# Editing an antibody against a bacterial monooxygenase

Our target is an antibiotic biosynthesis monooxygenase from a Caldilineaceae bacterium, possibly one domain of a larger protein.

Its sequence is: MTIMNRRVFHIQPGEMPKALELLNEVGPKINFPGPCRVYHTLTGEFDRIIIEYEFADLAAYEAFWEEWSTTHAAEFMPRWRTVSLPGGSNELFVKDIEL

The binder is an antibody Fv, which starts as: VH: QVQLQQSDAELVKPGASVKISCKASGYTNTELTFHWAKQKPEQGLEWIGYILPYFGLIKYNEKFKGKATLTADKSSSTAYMQLNSLTSEDSAVYFCKRSSVGHWGQGTTLTVSS VL: DIQMTQSPASLSVSVGETVTITCRASENIGKALAWYQQKQGKSPQLLVYAASKLADGVPSRFSGSGSGTQYSLKINSLQSEDFGSYYCQHLGLETHTFGGGTRLEIK

Backbone model:
Amino acid sequence: MTIMNRRVFHIQPGEMPKALELLNEVGPKINFPGPCRVYHTLTGEFDRIIIEYEFADLAAYEAFWEEWSTTHAAEFMPRWRTVSLPGGSNELFVKDIEL
Amino acid sequence: QVQLQQSDAELVKPGASVKISCKASGYTNTELTFHWAKQKPEQGLEWIGYILPYFGLIKYNEKFKGKATLTADKSSSTAYMQLNSLTSEDSAVYFCKRSSVGHWGQGTTLTVSS
Amino acid sequence: DIQMTQSPASLSVSVGETVTITCRASENIGKALAWYQQKQGKSPQLLVYAASKLADGVPSRFSGSGSGTQYSLKINSLQSEDFGSYYCQHLGLETHTFGGGTRLEIK
């Protein structure tokens, strides 16, 4: 059963280009087990990045975030904090239908 | 250096309840599951349920609904399993695991004896 | 509930032989399957997850395969430290059923 993890990040005003550049730089280094989609705000609440990760199951989700924590987080997180704000959200969904 | 520590062995009387703890330390990710399994002496493994505390998701093996209650304290990265209305059939080693792909803890032996 | 049928229940083999243990699921489980080794008196140790992905630190003589309802764990060139019990487990969203286990004994 495919699941989707949606993470929403708040970005410091004016820092959206740098935040996206950081994701473009680091993303290719990440071993994503499924599709990963990055969006930023067009309307609504300002200055948000939305990342959607697809995983085949809960084990793939957990394996990915464990690898992230041990392999990538130490390099990425300090740089991310220079462009992001506290808060945001983290949600899990079941992907039922693909049309 | 991740560590997983289960509470000490328990000797209890029939009809009592017990609460087994499972503390994870050294983890930086708080959005992962805790899993519980049962193993009677000389027997196979039987899953009890899992809890994903950050998201409030709990799933039980139907056999253990009403017998086991899973809870967690997100701030201390500790999971708990309460077993109710104990009988000799509940005497077993109980294992916890952090994450679907993590390692099982050392086990907690429960002995239900009159 | 998903049933996991593991075979054989026990197996007596010599060091150096190749062993295959199988698990059959009652329905398609989409490779959401793990394999564990358990030594007497110890907790289970993860060997394989996602049907075929070897866990960190596990020797390459272990391999998992399968899809749909049929899955296998293969041990090439069995070593003396490989004896013990082996379990498959379905790791679905709703259920995490274990197989009945395979006791691997050194002849």

Numbering runs sequentially along each chain. The site lies on a helical stretch of the target from Leu58 to Ser69, flanked by loop residues and by a strand carrying Asn90, Glu91 and Leu92. Every structure and binding effect here is computed, and only experiments could confirm them. Each variant is built on, and compared with, the best design so far, which we call the working design.

## Around the target's Glu62 and Asn90

We begin with heavy-chain His35 to Tyr and Tyr54 to Leu. His35 grazes the target's Glu62, while Tyr54, in CDR-H2, rests against its Asn90. The pair is predicted to destabilize the complex. Tyr35 hydrogen-bonds to Glu62, but Leu54 hardly reaches Asn90, and heavy-chain Glu31 loses its hydrogen bonds to the target's Tyr61 and Asn90. The new bond apparently cannot repay these losses.

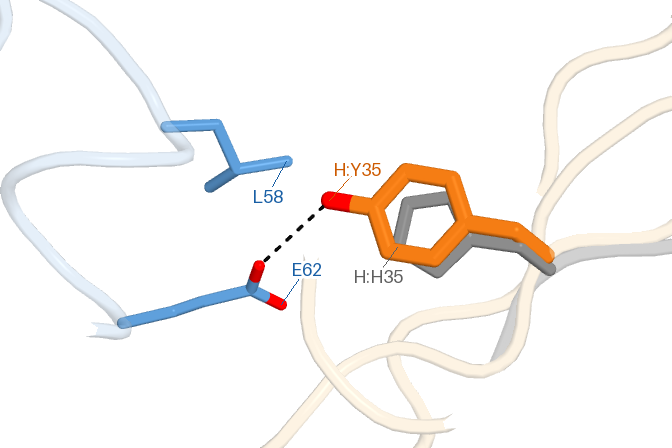
Heavy-chain His35 to Tyr beside target Leu58 and Glu62, with the old side chain gray, the new one orange and target residues blue. The close-ups each come from a single predicted structure, whose polar contacts are dashed; a bond that most other predictions lack is treated as absent in the text.

Next come heavy-chain Tyr54 to Asn, again at the Asn90 contact, and Ser100 to Asp. Ser100, in CDR-H3, lies against the target's Ala59 and hydrogen-bonds to its Glu62. This variant is also predicted to destabilize the complex. Asn54 makes no lasting contact, and Asp100, though bonded to the Ala59 backbone, brings a negative charge close to Glu62. Charge repulsion and lost packing are both plausible causes.

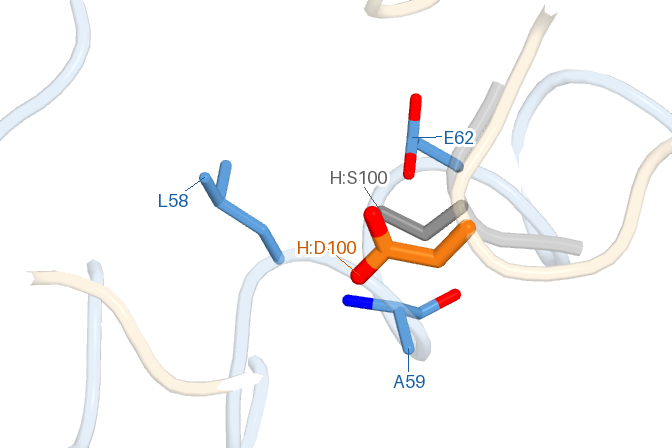
Heavy-chain Ser100 to Asp, with target Leu58, Ala59 and Glu62.

Now take heavy-chain Ser100 to Ala, at that same spot, with light-chain His96 to Arg, a CDR-L3 position without steady target contact. Predicted stability is essentially unchanged. Ala100 keeps the Ala59 packing and the backbone bond to Glu62, which suggests the serine hydroxyl is dispensable. Arg96 only brushes the target's Leu58, and light-chain Leu91 settles against Ala59.

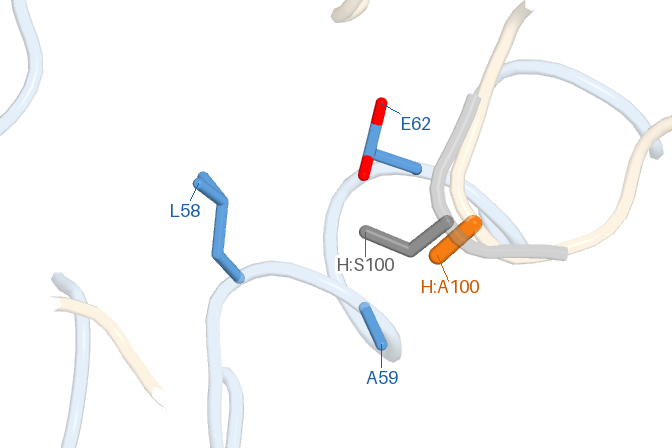
Heavy-chain Ser100 to Ala, with target Leu58, Ala59 and Glu62.

Heavy-chain Tyr54 to Phe removes the hydroxyl from the ring beside Asn90, while light-chain Ala32 to Gly trims a CDR-L1 residue that skims the target's Asp57. The complex is predicted to be about as stable as before. Both contacts persist, so the ring seems sufficient to cover Asn90.

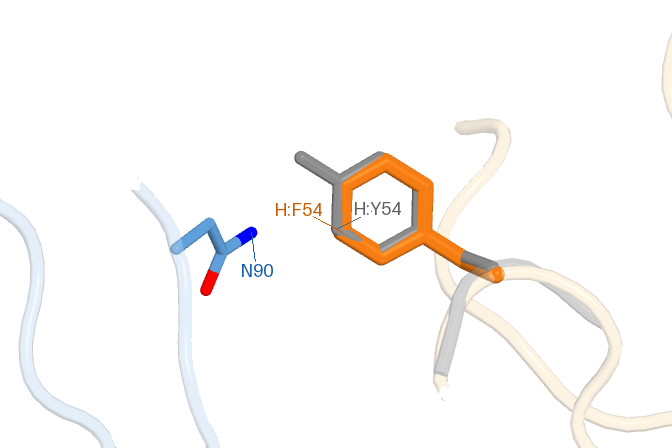
Heavy-chain Tyr54 to Phe, with target Asn90.

## The light-chain rim and the target's strand

Light-chain Ala32 to Gly, near Asp57, now comes with light-chain His96 to Tyr, where the histidine has no steady partner. Together they are predicted to stabilize the complex, and both enter the working design. Gly32 still skims Asp57, Tyr96 brushes Leu58, and light-chain Leu91 leans on Ala59. That Leu91 contact also appeared in the neutral Arg96 variant, so the contacts do not readily explain the gain.

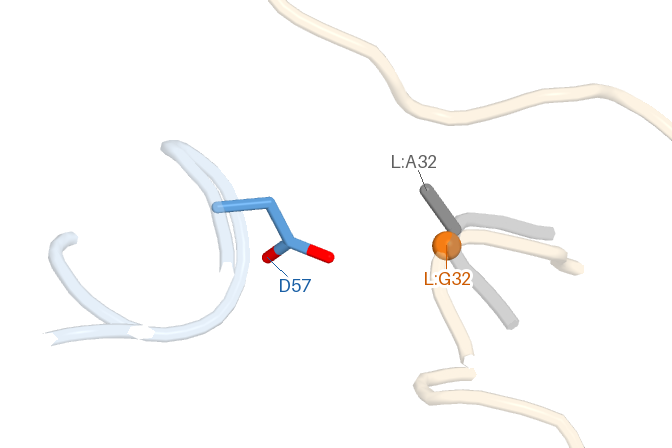
Light-chain Ala32 to Gly, with target Asp57.

The next variant pairs heavy-chain Glu31 to Val with light-chain Gly92 to Ser. In the working design, Glu31 of CDR-H1 forms a salt bridge with the target's Arg7 and a hydrogen bond to Asn90, while Gly92 grazes Leu58. The edits are predicted to destabilize the complex. Val31 meets the target's Tyr61 through packing and a backbone bond, and Ser92 finds no steady partner. Valine cannot replace the carboxylate's polar contacts, which may be the cost.

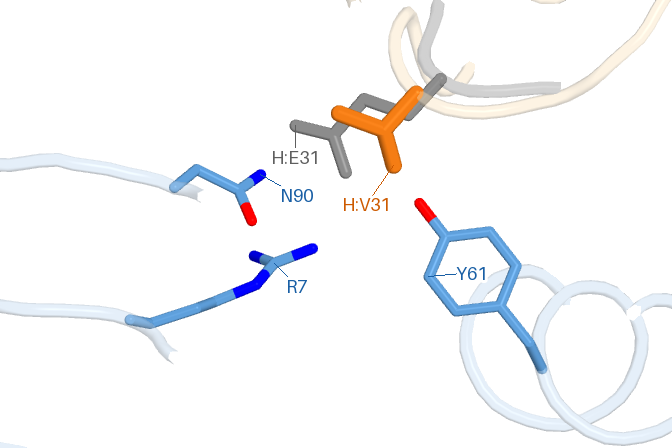
Heavy-chain Glu31 to Val, with target Arg7, Tyr61 and Asn90.

Consider heavy-chain Phe55 to Leu with light-chain Tyr49 to Phe. Phe55 spans the target's Asn90, Glu91 and Leu92, and the framework residue Tyr49 lightly touches its Ala63. Here the prediction is a strong destabilization. Leu55 keeps Asn90 and Leu92 but misses Glu91, and Phe49 loses touch with the target. A flat ring probably covers this strand better than a branched side chain, though the light-chain edit may share the blame.

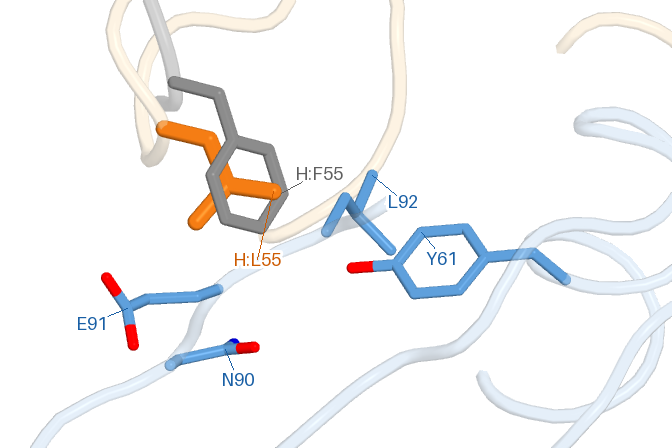
Heavy-chain Phe55 to Leu, with target Tyr61, Asn90, Glu91 and Leu92.

Heavy-chain Glu31 to Gln neutralizes the partner of Arg7, and heavy-chain Phe55 to Arg replaces the ring on the strand. This is predicted to destabilize the complex severely. No reliable bound arrangement emerges, so we cannot describe new contacts. Putting a charge against a partly hydrophobic patch while removing a salt bridge is a possible explanation.

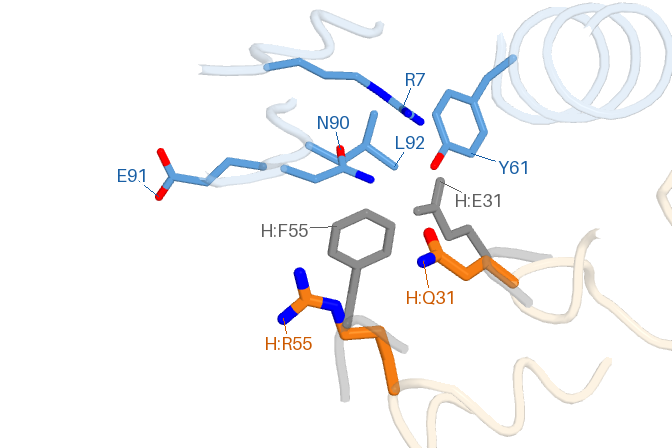
Heavy-chain Phe55 to Arg and Glu31 to Gln, with target Arg7, Tyr61, Asn90, Glu91 and Leu92.

## The target's Leu58 and N-terminus

We turn to heavy-chain Leu52 to Phe and light-chain Glu94 to Leu. Leu52 only just reaches the target's Leu58 and Leu92, and Glu94 has no steady contact. The variant is predicted to stabilize the complex and becomes the working design. Phe52 nestles against Leu58 and Tyr61, while Leu94 meets the target's Met1. Heavy-chain Glu31 loses its links to Arg7 and Asn90, so the added hydrophobic packing appears to outweigh them.

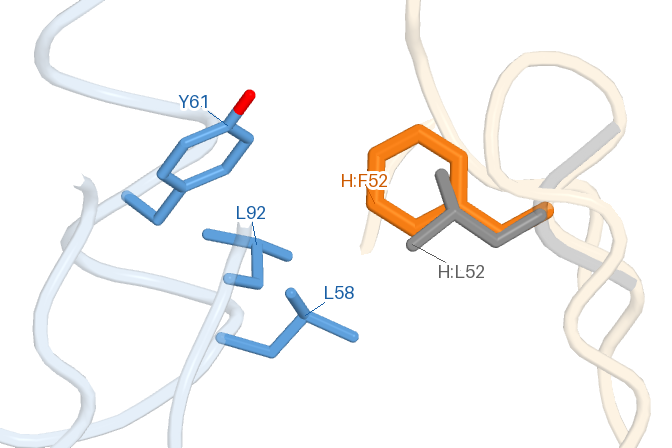
Heavy-chain Leu52 to Phe, with target Leu58, Tyr61 and Leu92.

Heavy-chain Tyr54 to Phe, at Asn90, is now combined with light-chain Gly92 to Ser, where the glycine skims Asp57 and Leu58. The combination is predicted to destabilize the complex. Phe54 still covers Asn90, and Ser92 brushes only Asp57. Such small contact changes leave the result unexplained.

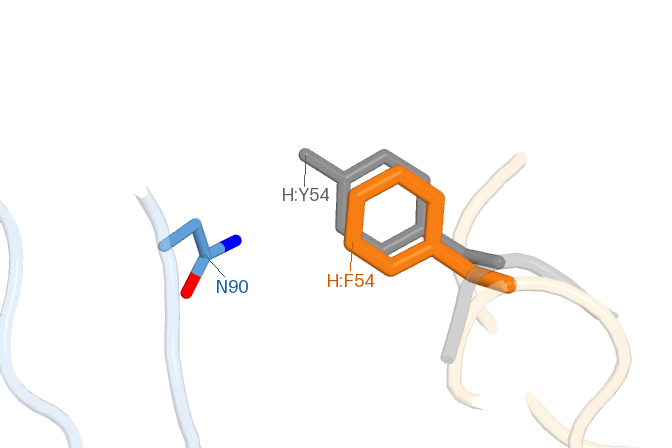
Heavy-chain Tyr54 to Phe, with target Asn90.

The same light-chain edit, Gly92 to Ser, next accompanies heavy-chain Thr33 to Ala. Thr33 presses against the target's Glu62 and hydrogen-bonds to it through both side chain and backbone. These edits are predicted to stabilize the complex, and we carry both forward.

Ala33 keeps only the backbone bond, and Ser92 now makes a backbone-to-backbone bond with Met1. In the heavy chain, Ser100 gives up its side-chain bond to Glu62, but Asn29 gains one to the target's Ser69, and Glu31 and Leu32 engage Tyr61. The smaller residue may let CDR-H1 sit better along the helix. Since Ser92 also appeared in destabilized variants, any benefit from it seems to depend on context.

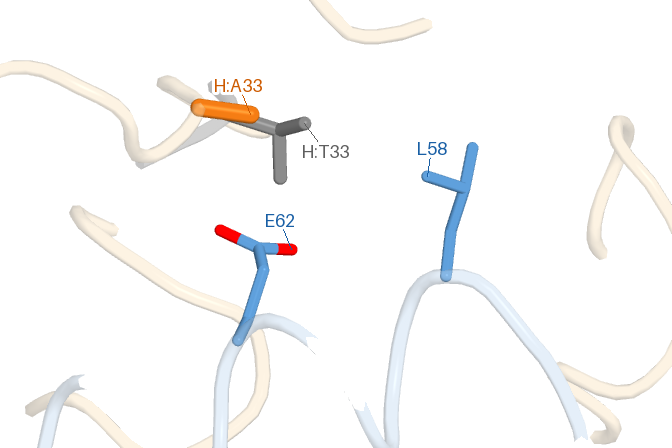
Heavy-chain Thr33 to Ala, with target Leu58 and Glu62.

Heavy-chain Tyr50 to Thr and light-chain Leu91 to Gly shrink side chains that rest on the target's Leu58 and Ala59, respectively. A large destabilization is predicted. Thr50 falls out of contact, and although Gly91 bonds to the Ala59 backbone, the Ser92 bond to Met1 disappears. The likely problem is lost nonpolar cover at the start of the helix.

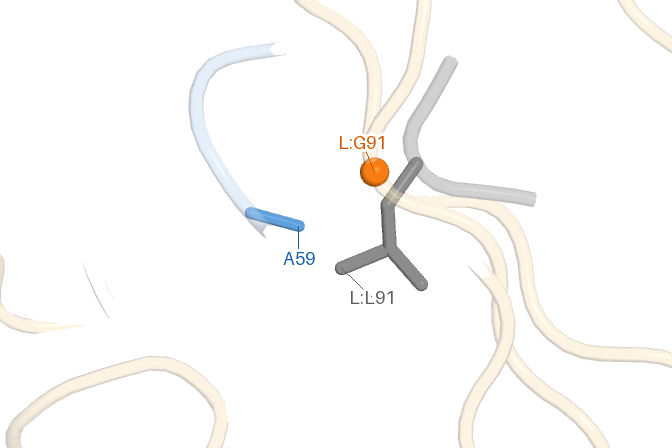
Light-chain Leu91 to Gly, with target Ala59.

## The helix face and its neighboring loops

Now we make heavy-chain Asn29 to Ser and return light-chain Leu94 to Glu. Asn29 hydrogen-bonds to the target's Ser69 and the backbone of its Trp65, while Leu94 lies against Met1. This pair is predicted to destabilize the complex sharply. Ser29 and Glu94 merely graze Ser69 and Met1, and the Ser92 bond to Met1 is lost. Serine is probably too short and glutamate too polar, loosening both ends of the interface.

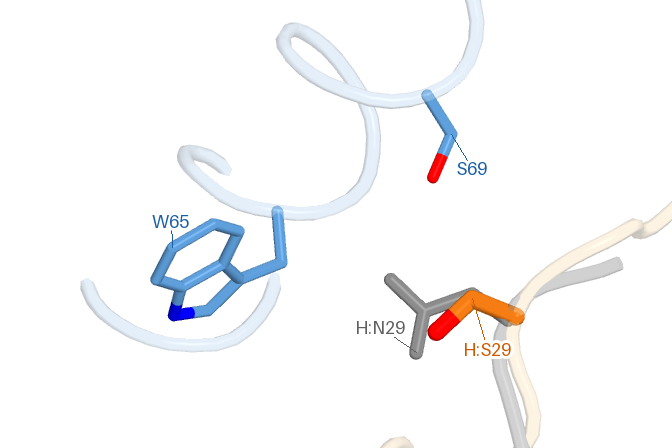
Heavy-chain Asn29 to Ser, with target Trp65 and Ser69.

Then we have heavy-chain Phe55 to Tyr and Ser100 to Lys. Phe55 now touches Tyr61 as well as the strand, and Ser100 fits against Ala59 and Glu62. The variant is predicted to destabilize the complex greatly, and the model yields no trustworthy placement of the antibody. Lysine might suit Glu62 in charge yet be too long for the space, or the added hydroxyl might fit poorly. We cannot separate the two.

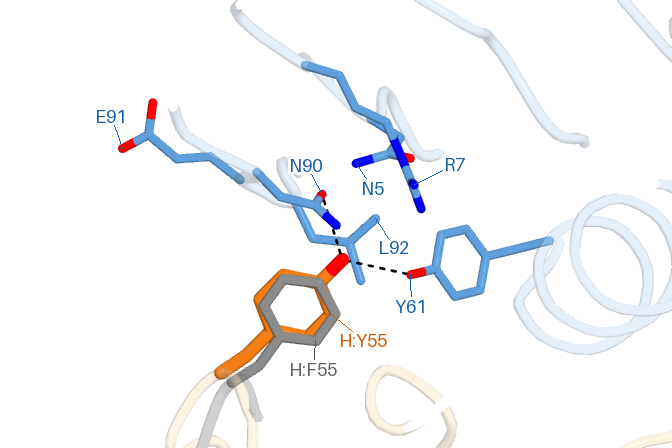
Heavy-chain Phe55 to Tyr, with target Asn5, Arg7, Tyr61, Asn90, Glu91 and Leu92.

Heavy-chain His35 to Gly comes with light-chain Ser92 to Arg. In the working design, His35 hydrogen-bonds to Glu62, and Ser92 holds the Met1 backbone. Again the edits are predicted to destabilize the complex strongly. Both bonds vanish as Arg92 lies against Asp57, and heavy-chain Tyr50 leaves Leu58. Heavy-chain Glu31 regains Arg7 and Asn90, but that seems poor compensation for a weakened center.

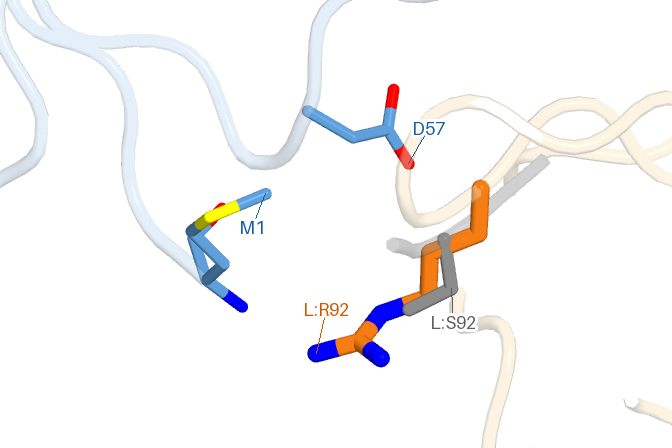
Light-chain Ser92 to Arg, with target Met1 and Asp57.

Light-chain Ser92 to Arg, at the Met1 contact, is also tried with heavy-chain Tyr50 to His, replacing the ring on Leu58. The predicted destabilization is large. Arg92 forms a salt bridge with Asp57 and bonds to the backbone of the target's Ala56, but its Met1 bond is gone and His50 has no steady contact. An exposed salt bridge probably offers less than the packing and backbone bond surrendered.

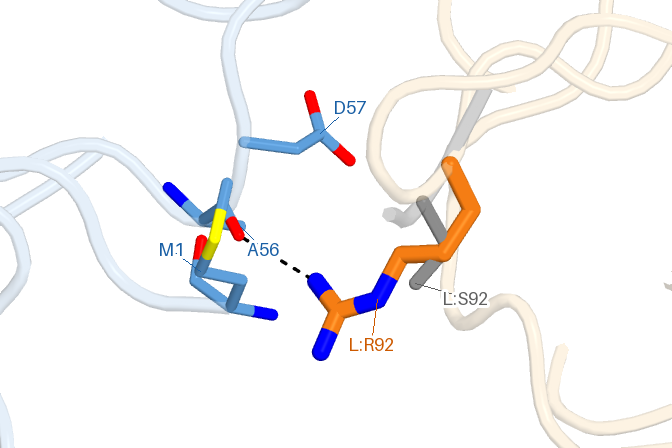
Light-chain Ser92 to Arg, with target Met1, Ala56 and Asp57.

## What this target wants from a binder

The best design overall carries heavy-chain Thr33 to Ala and Leu52 to Phe, with light-chain Ala32 to Gly, Gly92 to Ser, Glu94 to Leu and His96 to Tyr. It is predicted to form a far more stable complex than the starting antibody, with a confidently modelled interface.

Its sequence is: VH: QVQLQQSDAELVKPGASVKISCKASGYTNTELAFHWAKQKPEQGLEWIGYIFPYFGLIKYNEKFKGKATLTADKSSSTAYMQLNSLTSEDSAVYFCKRSSVGHWGQGTTLTVSS VL: DIQMTQSPASLSVSVGETVTITCRASENIGKGLAWYQQKQGKSPQLLVYAASKLADGVPSRFSGSGSGTQYSLKINSLQSEDFGSYYCQHLSLLTYTFGGGTRLEIK

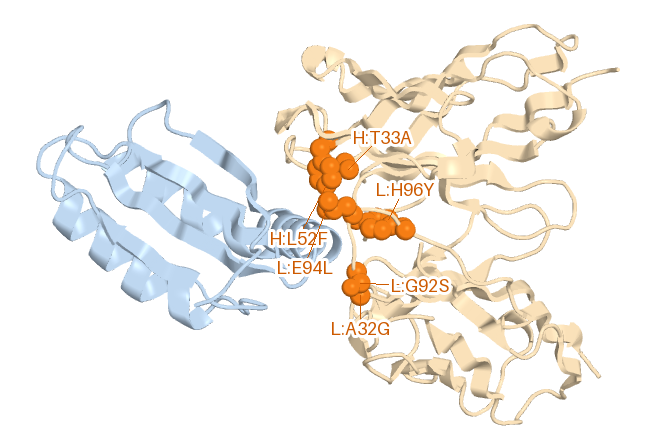
The whole final complex, with the target pale blue, the binder pale orange and side chains that differ from the start as orange spheres.

Because the edits came in pairs, lessons about single positions remain inferences. The predictions favor aromatic cover from the heavy chain: Tyr50 and Phe52 over the target's Leu58, Phe52 and Phe55 against Tyr61, and Tyr54 and Phe55 along the strand. In the light chain, they favor leucines at 91 and 94, facing the target's Ala59 and Met1.

Around the target's Glu62, they favor small residues at heavy-chain 33 and 100 that bond through their backbones, supported by His35. Heavy-chain Asn29 and light-chain Ser92 secure the edges with hydrogen bonds.

They argue against shrinking the heavy-chain rings, replacing Phe55, placing a charged side chain at heavy-chain 100, or trading hydrophobic packing and backbone bonds for a salt bridge at the rim.